The starting design was a 94-residue minibinder, modelled with its β-strands lying against an Aspergillus inhibitor I9 domain-containing protein. All structures and binding effects described here were predicted by computer, and none was measured.

Target sequence, possibly one domain of the full protein: MPKYTAIISYNSREAYQQHGSQIEQIANDLFKAKGATEQTPFFSTRSIPPSHRTSFVLPDGASADELRSAALPEGVSCQINEA

Starting binder: GFRIIITQKTEGEDSIVYDKNIEAKTKKDKKKYAKILLLFAEILLEDDGTEKGYLNAIDENNKKHELEVDPSLFDTEKKIEKAAKKFVLLILNQ

Structure prediction before any mutation:
């Protein structure tokens, strides 16, 4: 089962202020809906705005591209990288 | 092996400045590196123009580890690999 790293970033401080308290839950719901397992806790960077980092596995045949194209709130981006 | 992603934050933007898998050369190292679930680094520019570096990891028990380092460790691929491997060993020697 392939392993992935996800990096959630904000395009502005305003996006962080608006979504920061909810974005980890939104992302977790998205990842779980696509079959993610063995997910690490989020590790947030020291910067302001922070980025949020996690790692998880997807089942064989799952499409990481669906995660990359999934709708996130305005001003929030997510990079998905296969390990 | 393990993947290390290094980001640098400038004016609210995260840029990836290094993204490589660091290969385990032996079966023993492969077993050790597999115990790190997430590893990354950050270069943070302070208001006074100085840079600070951080190595960050989550181990197999979901424990978070952070180590402040001199950002010159990120100058070359050789230094990056050495610093990352040393950090992994420090975590596992607990």
């Amino acid at each position: 089962m392939p392993k992935y790293t996800a990096i959630i970033s904000y395009n502005s401080r305003e996006a962080y202020q608006q979504h920061g308290s909810q974005i980890e839950q939104i992302a977790n719901d998205l990842f779980k809906a696509k079959g993610a397992t063995e997910q690490t806790p989020f590790f947030s960077t020291r910067s302001i705005p922070p980025s949020h980092r996690t790692s998880f596995v997807l089942p064989d045949g799952a499409s990481a591209d669906e995660l990359r194209s999934a709708a996130l709130p305005e001003g929030v981006s997510c990079q998905i990288n296969e390990a | 092996g393990f993947r290390i992603i290094i980001t640098q934050k400038t004016e609210g933007e995260d840029s990836i400045v290094y993204d490589k898998n660091i290969e385990a050369k032996t079966k023993k190292d492969k077993k050790k590196y597999a115990k790190i679930l997430l590893l990354f680094a950050e270069i943070l520019l302070e208001d006074d123009g100085t840079e600070k570096g951080y190595l960050n990891a989550i181990d197999e028990n979901n424990k978070k580890h952070e180590l402040e380092v001199d950002p010159s460790l990120f100058d070359t691929e050789k230094k990056i690999e050495k610093a990352a491997k040393k950090f992994v060993l420090l975590i596992l020697n607990q």

The binder's third strand ran through the middle of the interface, where L37 made backbone hydrogen bonds to target K3 and S55, and L38 and F40 rested against target R53. Strands 4 and 5 covered a target loop containing P41, F43 and R46, while strand 1 reached the target's C-terminal end.

## Candidate 1: T7Q/D14I/F40Y

T7Q/D14I/F40Y ranked far below the starting design, which remained the parent sequence. Binder T7 and D14 had hydrogen-bonded to target R53 and S51 respectively, and binder F40 had sat against target F43, T45 and R53. The mutant could not be placed reliably on the target. Isoleucine cannot replace aspartate's side-chain hydrogen bonding, but any of the three mutations could have been responsible.

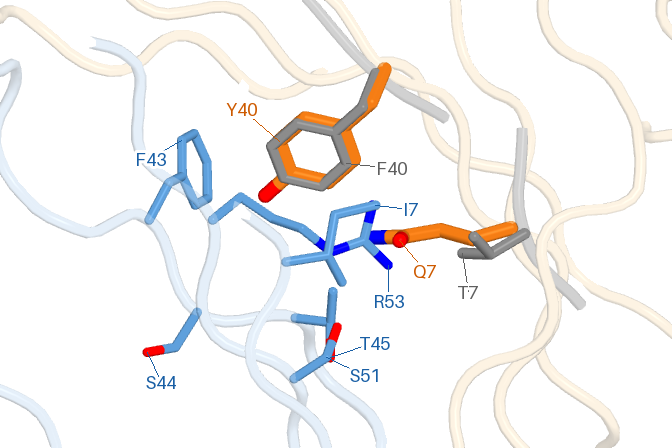
F40Y and T7Q overlaid on the parent pose, with old side chains in gray, new ones in orange and target residues, including F43, T45 and R53, in blue. Dashes in these pictures mark polar contacts in a single prediction; a bond that most other predictions lack is treated as absent in the text.

## Candidate 2: K9Q/E42Y

K9Q/E42Y was predicted to weaken binding greatly. Both binder residues had touched target S47, with K9 also bonding to the backbone of target P49 and E42 leaning on target T45. No dependable pose emerged. A bulky ring may fit poorly beside this polar loop, although its effect could not be separated from the loss of the lysine.

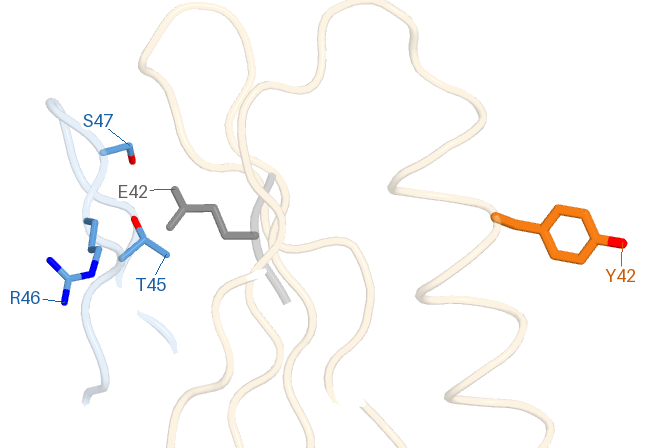
E42Y superimposed on the parent pose beside target T45, R46 and S47.

## Candidate 3: N62V

N62V alone was predicted to be strongly deleterious. The asparagine, on binder strand 5, had rested on target P41. Valine might seem a good partner for proline, yet the complex became uncertain, and the original contact does not explain why.

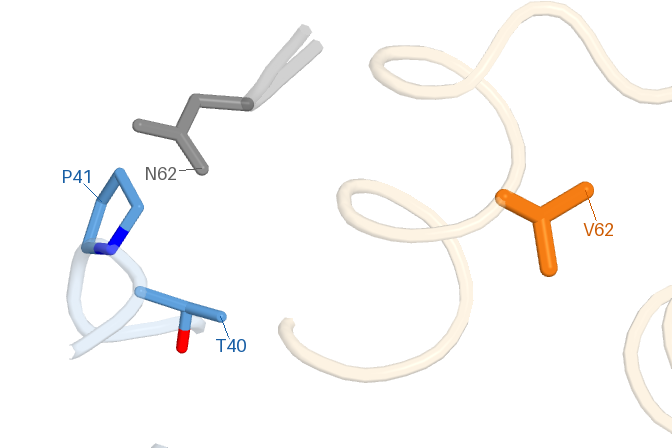
N62V on the parent pose, near target T40 and P41.

## Candidate 4: F40Y/I58V

F40Y/I58V ranked much lower than the parent sequence. Binder F40 and I58 had both pressed against target F43, and I58 had also covered target T40 and P41. The mutations added only a hydroxyl and removed only a methyl group, but left no convincing binding mode. This suggests that at least one of the two sites needs a close fit.

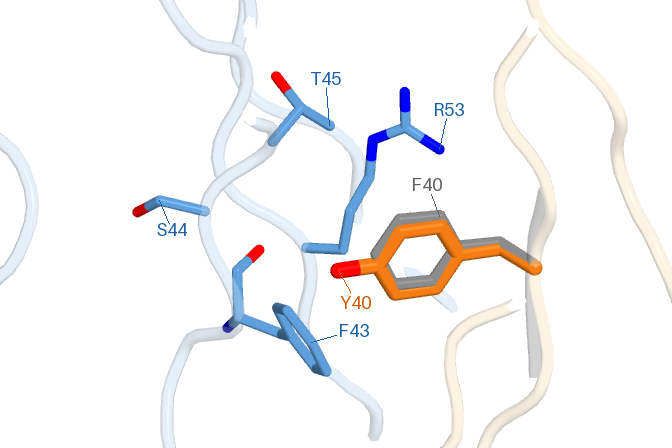
F40Y laid over the parent pose among target F43, T45 and R53.

## Candidate 5: A57L/H65I

Predicted binding fell sharply with A57L/H65I. These residues, on binder strands 4 and 5, had only grazed target F43, so lost contacts hardly account for the mutant's unresolved placement. The new hydrophobic side chains may instead have disturbed the binder's own packing.

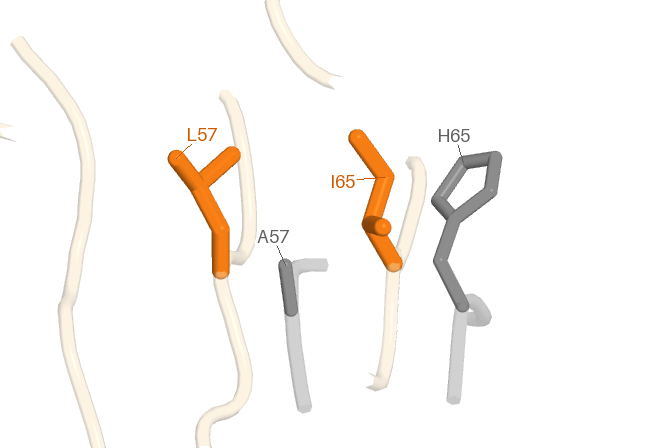
A57L and H65I on the parent pose, with no target residue near enough to draw.

## Candidate 6: T7Y/I16N/E42I

T7Y/I16N/E42I was predicted to be highly deleterious. Binder T7 had hydrogen-bonded to target R53 and binder E42 to target S47, whereas I16 on strand 2 had merely brushed target Q79. The new contacts could not be trusted. Disruption of either polar interaction is plausible, but no mutation was tested alone.

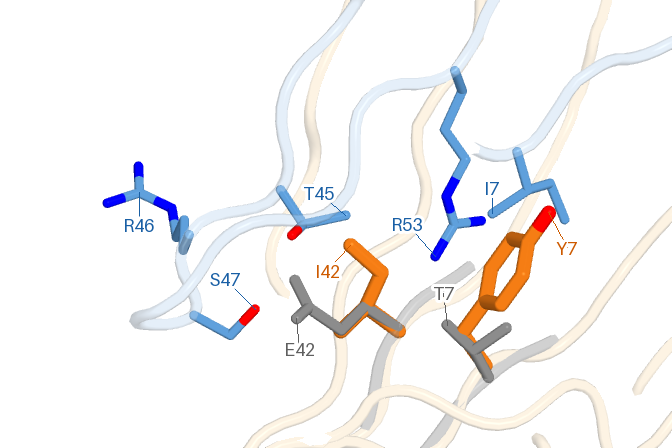
E42I and T7Y overlaid on the parent pose with target T45, R46, S47 and R53.

## Candidate 7: F40D

F40D ranked far lower. The binder's phenyl ring had lain against target F43, T45 and R53. Aspartate could in principle pair with the arginine, but no reliable complex formed in the model. A short, charged side chain probably could not replace the ring's broad nonpolar surface.

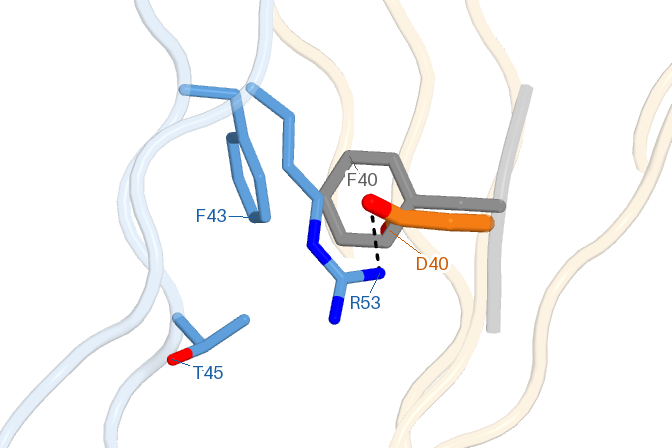
F40D with target F43, T45 and R53.

## Candidate 8: F40W

F40W was predicted to weaken binding severely. Tryptophan kept an aromatic ring at the position that had faced target F43 and R53, yet the binder's placement became doubtful. Together with the aspartate result, this suggests that the site favors phenylalanine's particular size and shape. Both tyrosine candidates fit that reading, though they carried other mutations.

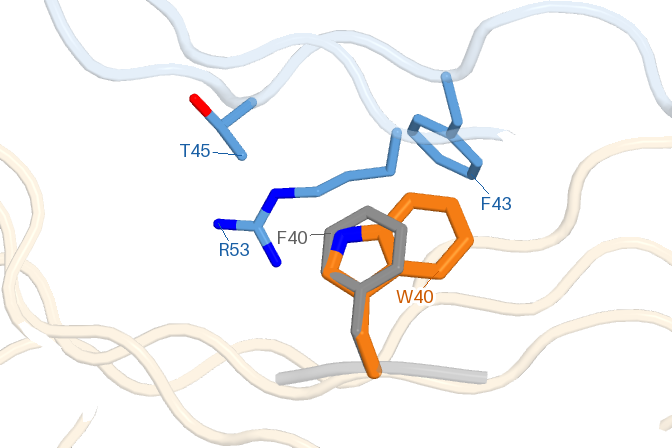
F40W set on the parent pose against target F43, T45 and R53.

## Candidate 9: I16T/L38Q

With I16T/L38Q, the design ranked far below the parent sequence. Binder L38 had nestled against target R53 and T54, while binder I16 had scarcely reached target Q79. A polar amide in place of the central leucine is the likelier cause, but without a credible pose or a single mutant, that remains an inference.

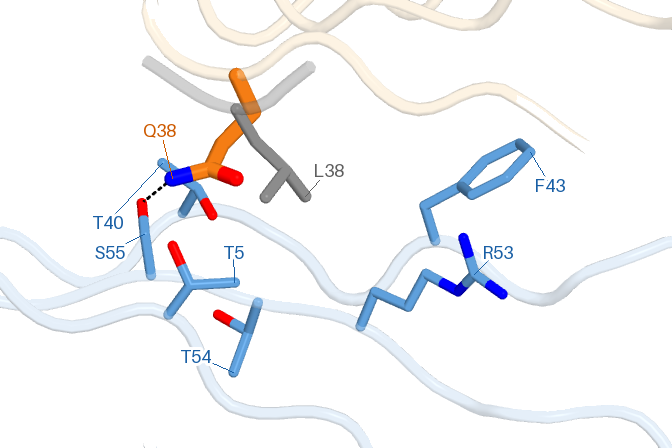
L38Q near target F43, R53, T54 and S55.

## Candidate 10: L38F/Y54E/I58L

L38F/Y54E/I58L was predicted to be very deleterious. In the parent, binder L38 had met target R53 and T54, binder Y54 had lain against target R46, and binder I58 had covered target T40, P41 and F43. The mutant had no well-defined pose. Any attraction between the new glutamate and R46 apparently failed to offset the altered packing.

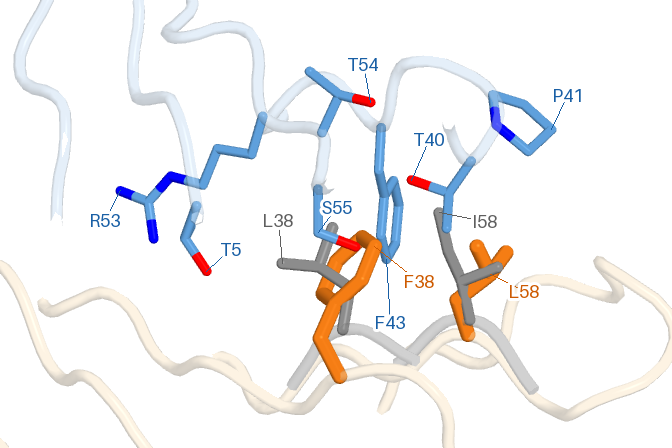
L38F and I58L with target residues including T40, P41, F43 and R53.

## Candidate 11: R3K/L37K

R3K/L37K ranked higher and became the parent sequence. Binder K37 kept leucine's backbone hydrogen bonds to target K3 and S55, as well as its contact with target T40. Backbone bonds need no particular side chain, and lysine's hydrocarbon stem can pack much as leucine does. At binder position 3, lysine still touched target A83 but gave up arginine's bonds to the backbone of target N81 and E82. These contacts suggest why the pair was tolerated, but do not explain the gain.

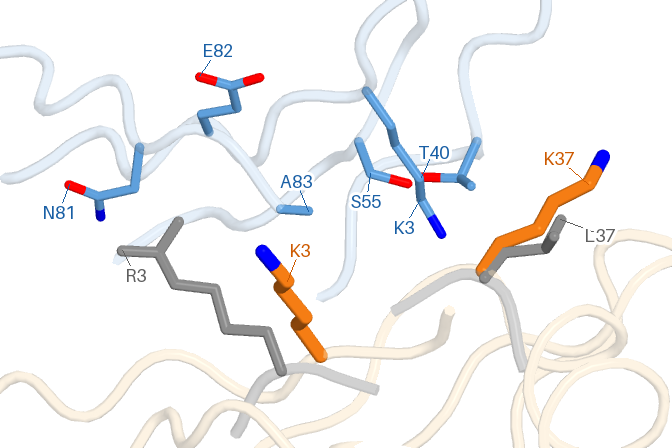
R3K and L37K with target K3, T40, S55 and N81 to A83.

## Candidate 12: E66N

E66N was predicted to be neutral and was not kept. Binder E66 had formed a salt bridge with target R46, whereas asparagine only skimmed R46 and F43. The arginine gained a salt bridge to binder E42 and a hydrogen bond to binder N56, which may have compensated. Elsewhere, binder K9 lost its bond to the backbone of target P49.

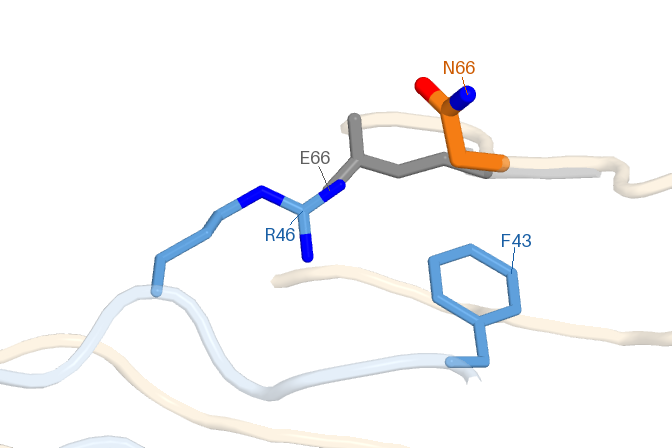
E66N beside target F43 and R46.

## Candidate 13: G1S/Q8N/T10Q

G1S/Q8N/T10Q was predicted to strengthen binding, and all three mutations were carried forward. These positions, at the binder's N-terminus and on strand 1, made no persistent target contact before or after. The bond from binder K9 to the backbone of target P49 disappeared, so the contacts offer no clear reason for the improvement.

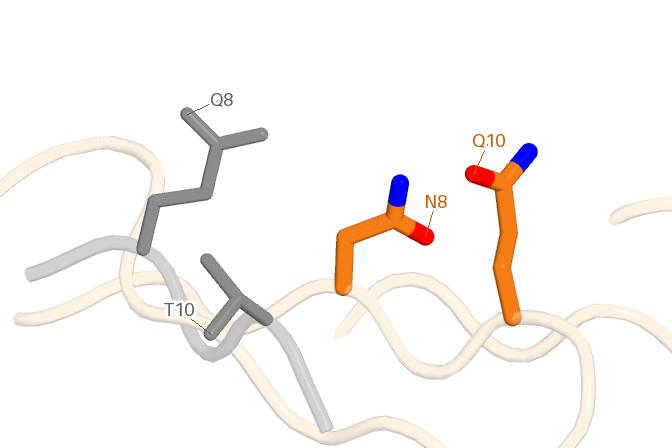
T10Q and Q8N with the old binder laid onto the new pose and no target residue within drawing range.

## Candidate 14: I16K

I16K ranked about level with the parent sequence, which stayed unchanged. Neither isoleucine nor lysine at this strand 2 position engaged the target consistently, which may be why the binder tolerated such different chemistry.

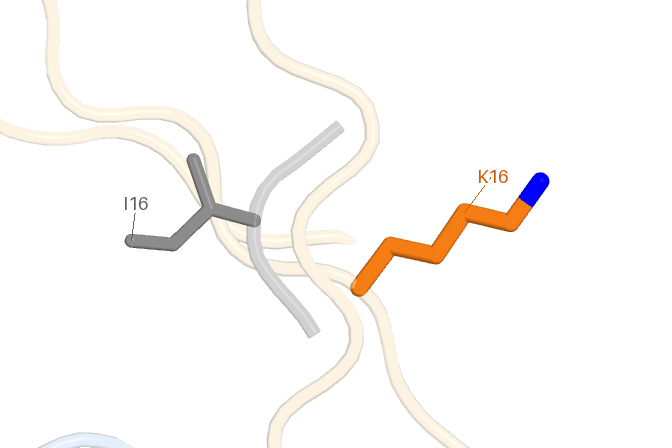
I16K with the old binder overlaid on the new pose and no target residue close enough to show.

## Candidate 15: K20L

K20L was predicted to be strongly beneficial and joined the parent sequence. Neither side chain, on binder strand 2, held a lasting contact with the target. However, hydrogen bonds appeared on strand 1, from binder N8 to target Q79 and from binder Q10 to target S9 and S51. Leucine may have settled the binder's strands in a way that brought these previously introduced amides within reach.

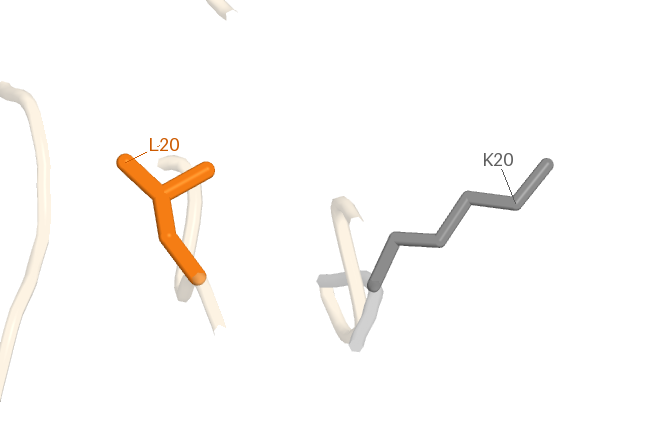
K20L with the old binder superimposed on the new pose and no target residue near enough to draw.

## Candidate 16: K64R

K64R left predicted binding essentially unchanged and was not adopted. Like lysine, arginine on binder strand 5 hydrogen-bonded to the backbone of target F42 and lay against target F43. Both offer a long stem ending in a hydrogen-bond donor.

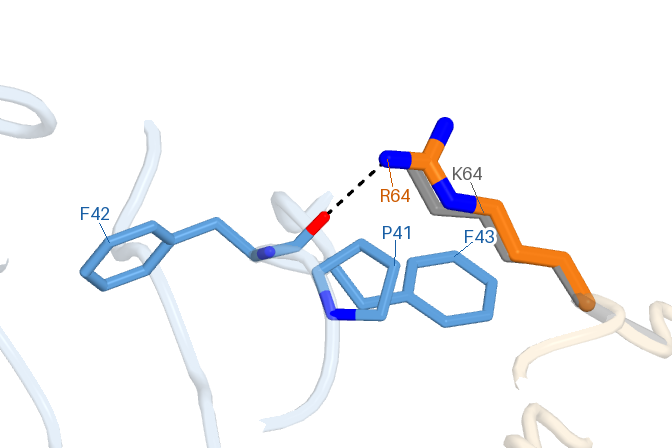
K64R next to target P41, F42 and F43.

## Candidate 17: K64Y

K64Y ranked about the same as the parent sequence, so lysine stayed. Tyrosine preserved the bond to the target's F42 backbone and the contact with F43, and also reached target P41. Positive charge therefore seemed dispensable here, since all three residues could pack and donate a hydrogen bond.

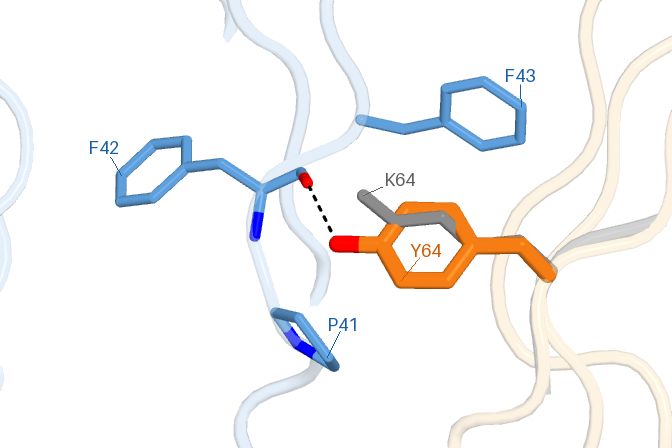
K64Y alongside target P41, F42 and F43.

## What the target wants

The best design was candidate 15, which carried G1S/R3K/Q8N/T10Q/K20L/L37K. It ranked far above the start and had a confidently modelled interface.

Final binder: SFKIIITNKQEGEDSIVYDLNIEAKTKKDKKKYAKIKLLFAEILLEDDGTEKGYLNAIDENNKKHELEVDPSLFDTEKKIEKAAKKFVLLILNQ

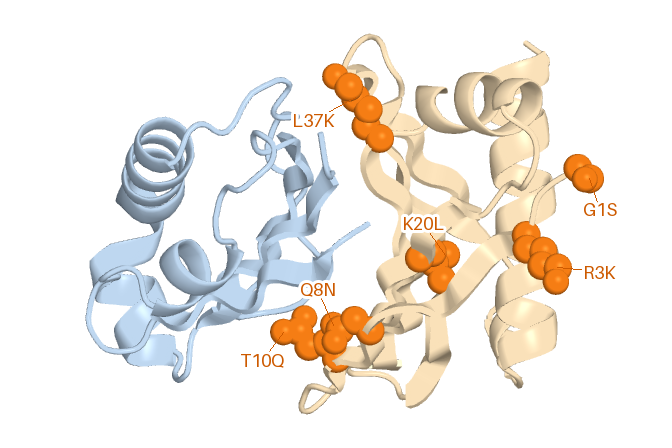
The final complex, with the target in pale blue, the binder in pale orange and side chains that differ from the start as orange spheres.

The predictions favor a binder whose backbone at positions 36 and 37 bonds to target K3, with 37 also reaching S55. Beside it, they favor closely fitted nonpolar side chains: binder L38 against target R53 to S55, F40 against target F43 and R53, and I58 over target T40, P41 and F43. The evidence is firmest for phenylalanine at 40, because the other two were changed only in combinations.

Around that center, the favored partners are mostly polar. In the final model, binder E42 and E66 formed salt bridges with target R46, supported by binder Y54 and N56, and binder D19 paired with target R53. The amides of binder N8 and Q10 bonded to the target once leucine occupied position 20. Binder position 64 accepted lysine, arginine or tyrosine, and 66 accepted asparagine.

The predictions argue against aspartate or tryptophan at binder position 40, valine at 62 and the A57L/H65I pair. They also suggest caution in replacing E42 or reshaping the nonpolar center. Every predicted gain left L38, F40 and I58 intact, and the largest came from a residue with no stable target contact of its own.